The starting design is a 64-residue minibinder that lays two helices against a PhzF family phenazine biosynthesis protein from Actinomycetota.

Target: MAPDAVWMSVFADGLGGGNPCPVVLGADVLTGEDMQASTAEFGAETAFVLQPRAGGDIRLRYFVPNHEMQMCVHATIAATVLLGRAGRLPAHRVVVESPLGPLGVTWDRDSAVVDQFAPVVGAEISDLAALTRVAEALRTKVDDVAGPVRSVSTARAKLMIPLPAESALDALEPDYELLWQVCDELDVTGFYAFAPGTENVDITARQFPRRAGYVEDPATGVAAAALAAHLAAGLHAPGWHTWRIAQGRRMGRPSILRAEAERDVSGAVIATRVGGGAHVQSRDSRGL

Starting design: DDAEKIIEFFNMIEELAEEYVENGNKPLTEEQFMEAVDIFLDKLVTMSLEELKEEFEEFLKKAA

Computed backbone of the complex, before any changes:
């Protein structure tokens, strides 16, 4: 029987939006096998809150139904907002111990911003055979790829795939098994396809993770951070650059993420962070 | 211990919301539930679960 969890929604752009995230408090009594089994039963990306071991304020472990993750932005936001609202955090700026090391997190009432690990922006993929396989996985044409395709990592690598318009993004119906094979070949944990947004949204995006236990994710903070690094690499000006990213619309879970990347004066992308809101879901509203 | 109080708070809120419906009221909308959480979660630091129960019951009366 899975432990009690507080169900959060993160990045919601209105009712019914966002990425659901169970948060299991006091999880020190659970084994990793218990956490994995509980997550499979929950069917959602889950944060397990543990006592810190290395001088941080809290420690988190993250799971999807099929495996443990080394970091998950929306799960970090969910746990931080919950604990902060419940009076369990010592300050509005805290250190979260993740499996990859310490993360700085700044929270305020219903929202948080998570500093990411140093970005690694991969080289553009120029091999037409590789690009053709990427397009085939998305069931689109290689000629519809609208700019550089590359792997970008902050915690785990995502493949950045520009498309020309939201209509092209909306039309995607991936061959998921092929998509997962291409992820293996490119050593990425998912595809992040994106296009220009409209009005108050800079970018619209869809994330197709590798073998996570679900085929599409409504809001993917690590991918959004990676995208900010990818886009910032194409700019000239130093300093912080910010994008509002819509995701999850085609899933009926509209979400909005704020992703930022910093360029230094030499032109290197040196930092990313990503933030958004989180709220507690009622039992009835979890859409179960 | 503090984790236990948070879990018990959420279980209590859900149980009272279910009893509210069983007593013949419409279910809380998601907006009403979020409003309740917004009001009462901040109070976990200063109030007992018994005090929070009483205040949530008053909230439910007003929501009817």
């Amino acid at each position: 029987m899975a432990p009690d969890a507080v169900w959060m929604s993160v990045f919601a752009d209105g009712l019914g939006g966002g990425n659901p995230c169970p948060v299991v408090l006091g999880a020190d009594v659970l084994t990793g096998e218990d956490m994995q089994a509980s997550t499979a039963e929950f069917g959602a990306e889950t944060a397990f809150v543990l006592q810190p071991r290395a001088g941080g304020d809290i420690r988190l472990r993250y799971f999807v139904p099929n495996h443990e993750m080394q970091m998950c932005v929306h799960a970090t936001i969910a746990a931080t907002v919950l604990l902060g609202r419940a009076g369990r955090l010592p300050a509005h700026r805290v250190v979260v111990e993740s499996p990859l090391g310490p993360l700085g997190v700044t929270w305020d009432r219903d929202s948080a911003v998570v500093d990411q690990f140093a970005p690694v922006v991969g080289a553009e993929i120029s091999d037409l055979a590789a690009l053709t396989r990427v397009a085939e996985a998305l069931r689109t044409k290689v000629d519809d790829v609208a700019g550089p395709v590359r792997s970008v990592s902050t915690a785990r690598a995502k493949l950045m795939i520009p498309l020309p318009a939201e209509s092209a993004l909306d039309a995607l119906e991936p061959d998921y098994e092929l998509l997962w094979q291409v992820c293996d070949e490119l050593d990425v944990t998912g595809f992040y396809a994106f296009a220009p947004g409209t009005e108050n949204v800079d970018i619209t995006a869809r994330q197709f993770p590798r073998r996570a236990g679900y085929v599409e994710d409504p809001a993917t903070g690590v991918a959004a951070a990676a995208l900010a690094a990818h886009l910032a690499a194409g700019l000239h000006a130093p300093g912080w650059h910010t994008w509002r990213i819509a995701q999850g619309r085609r899933m009926g879970r509209p979400s909005i993420l704020r992703a930022e990347a910093e360029r230094d004066v030499s032109g290197a992308v040196i930092a990313t962070r990503v933030g958004g809101g989180a709220h507690v879901q009622s039992r009835d509203s979890r859409g179960l | 211990d503090d984790a236990e109080k948070i879990i018990e708070f959420f279980n209590m809120i859900e149980e009272l919301a279910e009893e509210y419906v069983e007593n013949g009221n419409k279910p809380l909308t998601e907006e009403q539930f979020m409003e309740a959480v917004d009001i009462f979660l901040d109070k976990l630091v200063t109030m007992s679960l018994e005090e929070l129960k009483e205040e949530f019951e008053e909230f439910l009366k007003k929501a009817a």

Binder Ile6, Phe10, Phe33 and Val37 cover a largely nonpolar surface that includes target Val6, Leu25, Leu82 and Val280. Around them, acidic binder residues pair with target Arg85, Arg88, Arg109 and Arg283. All structures and binding outcomes here are computed, and none has been measured experimentally. Each candidate mutates the parent, the best design so far.

## Candidate 1

What happens with N11F in helix 1 and L41A in helix 2?

Prediction: The candidate ranks far worse. Binder Asn11 only grazes target Asp4 and Arg283, while Leu41 rests against target Arg85 and Ala86. Shortening the leucine may remove useful packing, but the candidate cannot be placed reliably, leaving the cause uncertain.

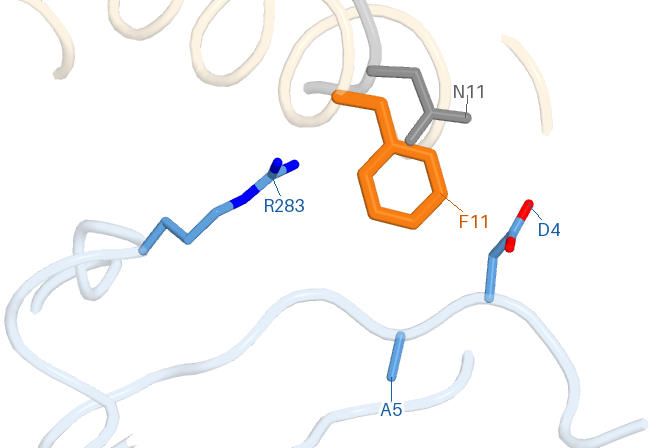
N11F near target Asp4, Ala5 and Arg283, with the old side chain gray, the new one orange and target residues blue. Here and below, any dashes link polar atoms that lie close in one sampled model; some don't hold up in repeat predictions, and the text doesn't count them.

## Candidate 2

How do D2E in the N-terminal loop and F10W in helix 1 fare?

Prediction: They are expected to hurt greatly. In the parent, Asp2 pairs with target Arg88, and Phe10 nestles among target Val6, Leu82 and Val280. Tryptophan may be too bulky there, though no trustworthy pose emerges to show it.

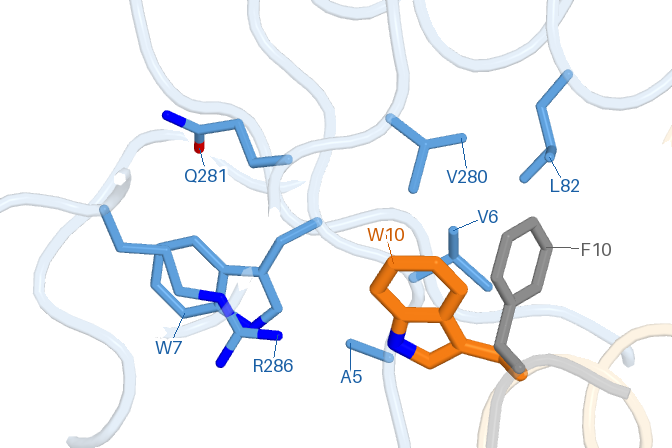
F10W among target Val6, Leu82 and Val280.

## Candidate 3

What follows from L44P and V45L, both in helix 2?

Prediction: The modelled interface deteriorates. Binder Leu45 reaches target Arg88, but Pro44 gives up a light touch on target Ala86, and binder Asp38 loses its salt bridge to target Arg109. Proline, lacking a backbone hydrogen-bond donor, may distort the helix.

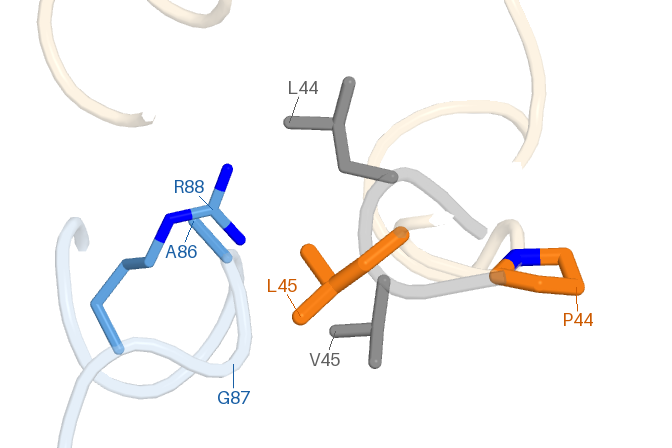
V45L and L44P beside target Ala86, Gly87 and Arg88.

## Candidate 4

What do A3T in helix 1 and L44F in helix 2 do?

Prediction: Predicted affinity increases, and this candidate becomes the parent. Binder Thr3 stays against target Leu25, while Phe44 settles onto target Ala86, which leucine only brushes. Fuller packing may outweigh losses elsewhere, including binder Asp38's bridge to target Arg109, but neither mutation is tested alone.

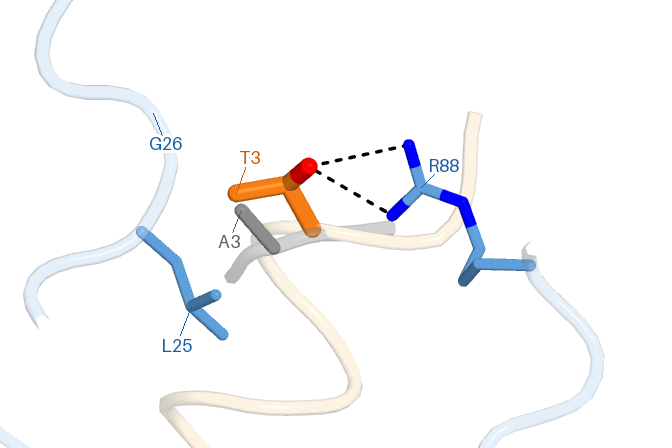
A3T near target Leu25, Gly26 and Arg88.

## Candidate 5

How does the design respond to E18F in helix 1 and E31D in helix 2?

Prediction: The pair is predicted to impair binding. Binder Glu18 forms a salt bridge with target Arg283, whereas uncharged Phe18 finds no stable partner. Binder position 31 has no lasting contact either way, so the lost bridge is the likelier cause.

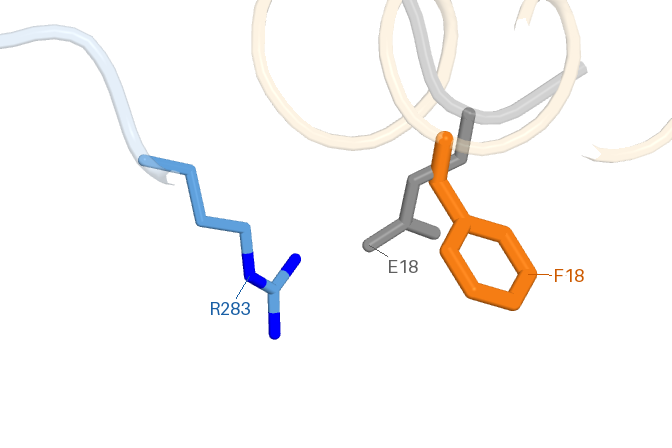
E18F beside target Arg283.

## Candidate 6

What if helix 2 takes F33I and L41M?

Prediction: The design ranks worse. Binder Phe33 spans target Val280, Gln281 and Ser282, but Ile33 reaches only the serine. Binder Met41 keeps target Arg85 and adds Ala86, apparently too little to replace the broad ring.

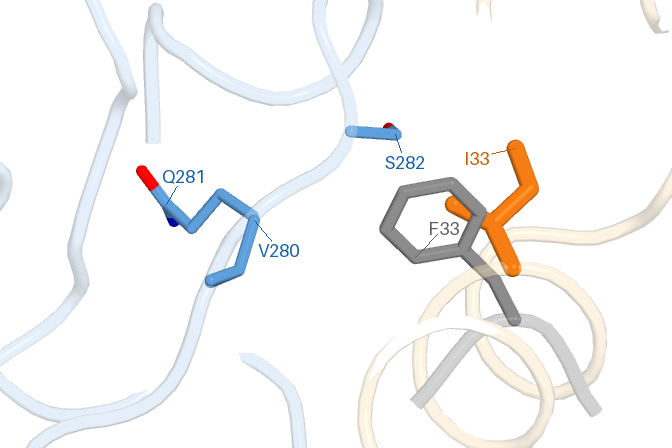
F33I against target Val280, Gln281 and Ser282.

## Candidate 7

Where do E30Y and D42Q, both in helix 2, lead?

Prediction: Predicted affinity decreases sharply. The parent's Glu30 hydrogen-bonds to target Ser282 and Ser285, and its Asp42 pairs with target Arg85 and Arg109. Removing both carboxylates plausibly loosens the helix's hold, although the new placement is too uncertain to read.

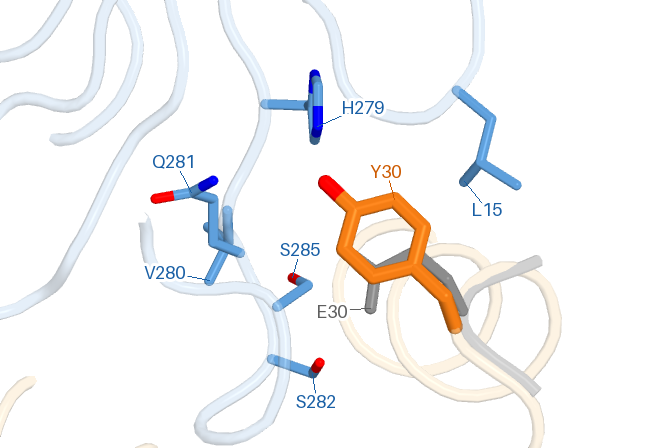
E30Y, overlaid on the parent's pose, near target Leu15, Ser282 and Ser285.

## Candidate 8

What is the effect of T3V in helix 1 with F33R in helix 2?

Prediction: These mutations are expected to hurt. Binder Val3 still meets target Leu25. Binder Arg33 trades the ring's packing for a hydrogen bond to target Ser282, probably a poor exchange beside nonpolar target Val280. Binder Asn11 also loses a hydrogen bond to target Asp4.

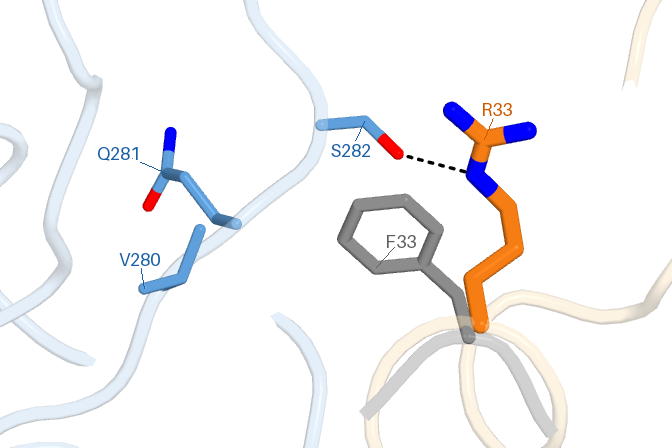
F33R beside target Val280, Gln281 and Ser282.

## Candidate 9

What comes of adding hydroxyls through F10Y in helix 1 and F44Y in helix 2?

Prediction: The modelled interface deteriorates. Binder Tyr44 stays on target Ala86. Binder Tyr10 gains a hydrogen bond to the backbone of target Gln281 but leaves target Leu82, and binder Glu30 loses a bond to target Ser282. The nonpolar site may accommodate a hydroxyl poorly.

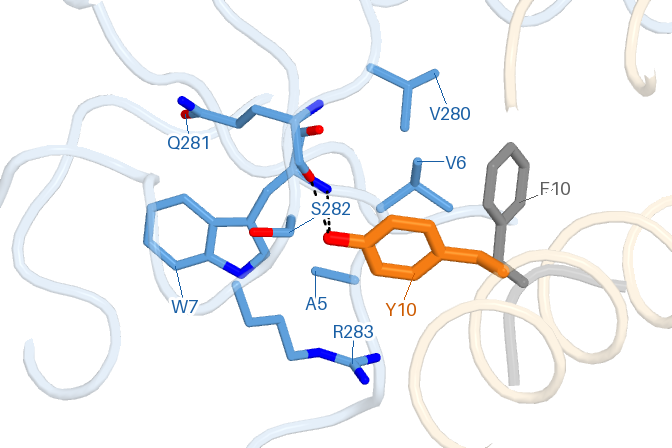
F10Y among target Val6, Val280, Gln281 and Arg283.

## Candidate 10

How do N11R in helix 1 and F40L in helix 2 compare with the parent?

Prediction: They are predicted to improve binding, and both are carried forward. Binder Arg11 replaces asparagine's hydrogen bond to target Asp4 with a salt bridge. Binder position 40 makes no consistent target contact before or after. Charge pairing may contribute, but so might an indirect effect of Leu40.

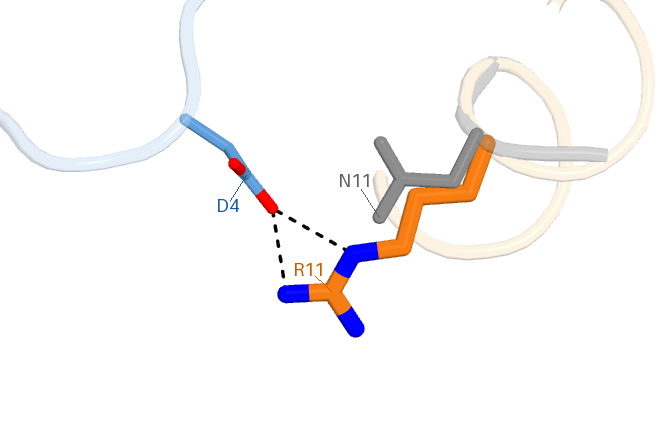
N11R next to target Asp4.

## Candidate 11

What results from R11V in helix 1 and V45E in helix 2?

Prediction: Predicted affinity is essentially unchanged, so the parent stays. Binder Val11 merely skims target Asp4, while Glu45 sits closer against target Gly87 than valine does, and binder Ile7 gains target Leu25. Either the gains offset the lost salt bridge, or that bridge matters little.

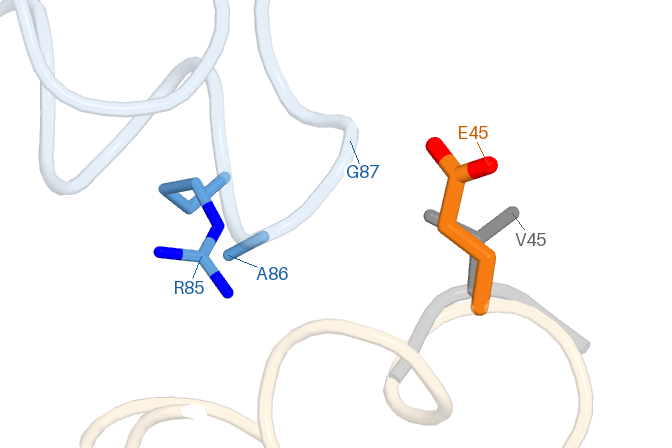
V45E near target Arg85, Ala86 and Gly87.

## Candidate 12

What about D1M at the N-terminus and E18D in helix 1?

Prediction: The modelled interface improves, making this the parent. Binder Asp1 has no settled contact, but Met1 lies against target Ile58 and Leu83 and makes a backbone hydrogen bond with target Gln51. Binder Asp18 preserves the bridge to target Arg283. The added nonpolar contact is a plausible reason, though it is not isolated.

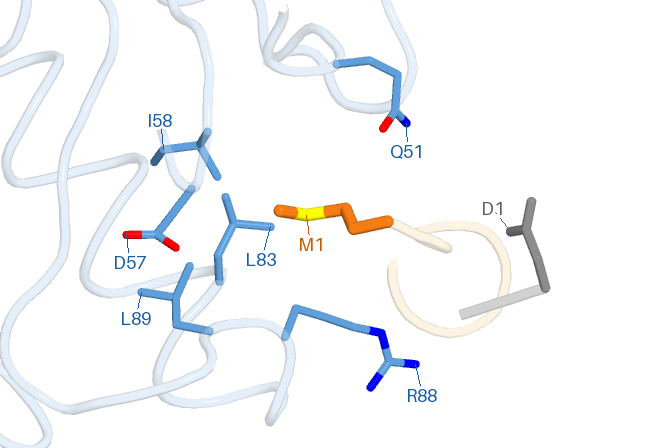
D1M, with the old binder overlaid on the new pose, near target Gln51, Ile58 and Leu83.

## Candidate 13

How does helix 1 fare with F10D and R11F?

Prediction: This candidate ranks worse. Binder Asp10 keeps target Val6 but loses Leu82 and Val280, and binder Phe11 touches target Asp4 without pairing charges. Binder Glu30 also releases target Ser282. A short, charged side chain probably suits the nonpolar site poorly.

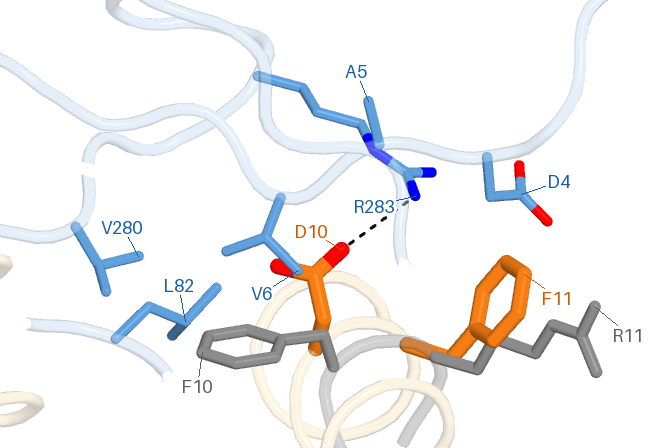
F10D and R11F near target Asp4, Val6, Leu82 and Val280.

## Candidate 14

What do M34N and D42Q in helix 2 bring?

Prediction: Predicted affinity decreases. Binder Met34 leans on target Leu15 and His279, whereas Asn34 scarcely reaches the surface. Binder Gln42 forfeits the bridges to target Arg85 and Arg109, and binder Glu30 loses target Ser282. Both candidates containing D42Q rank worse, suggesting without proving that this charge matters.

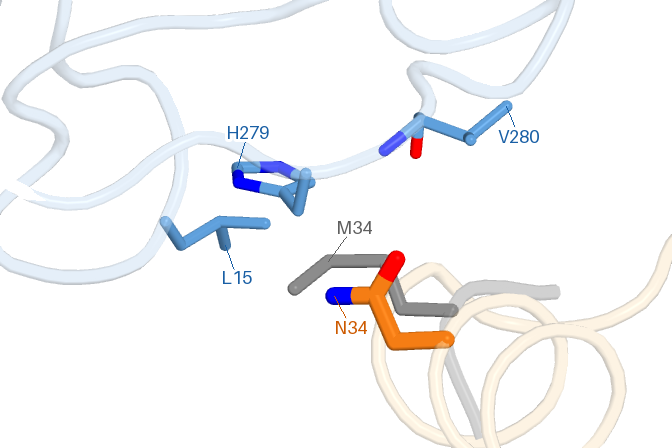
M34N near target Leu15, His279 and Val280.

## What the predictions favor

Candidate 12 is the best design and ranks far better than the start, with a confidently predicted interface. It carries D1M, A3T, N11R, E18D, F40L and L44F.

Final design: MDTEKIIEFFRMIEELADEYVENGNKPLTEEQFMEAVDILLDKFVTMSLEELKEEFEEFLKKAA

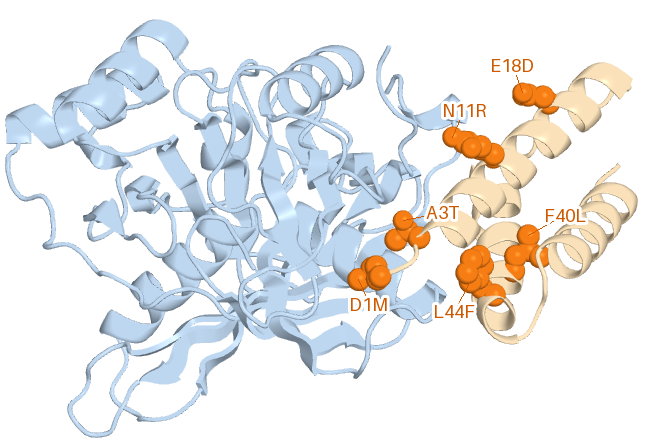
The final complex, with the target pale blue, the binder pale orange and side chains that differ from the start as orange spheres.

Because mutations come in pairs, preferences at single positions are inferences. The predictions favor phenylalanine at binder positions 10 and 33, around target Val280, supported by nonpolar side chains such as binder Met1, Met34, Leu41 and Phe44. Around this core they favor acids at binder position 18 for target Arg283, position 30 for target Ser282, and position 42 for target Arg85 and Arg109. Binder Arg11 complements target Asp4 but appears replaceable.

They disfavor enlarging binder Phe10 or making it polar, removing the ring at position 33, neutralizing those acids, and placing proline at position 44 in helix 2.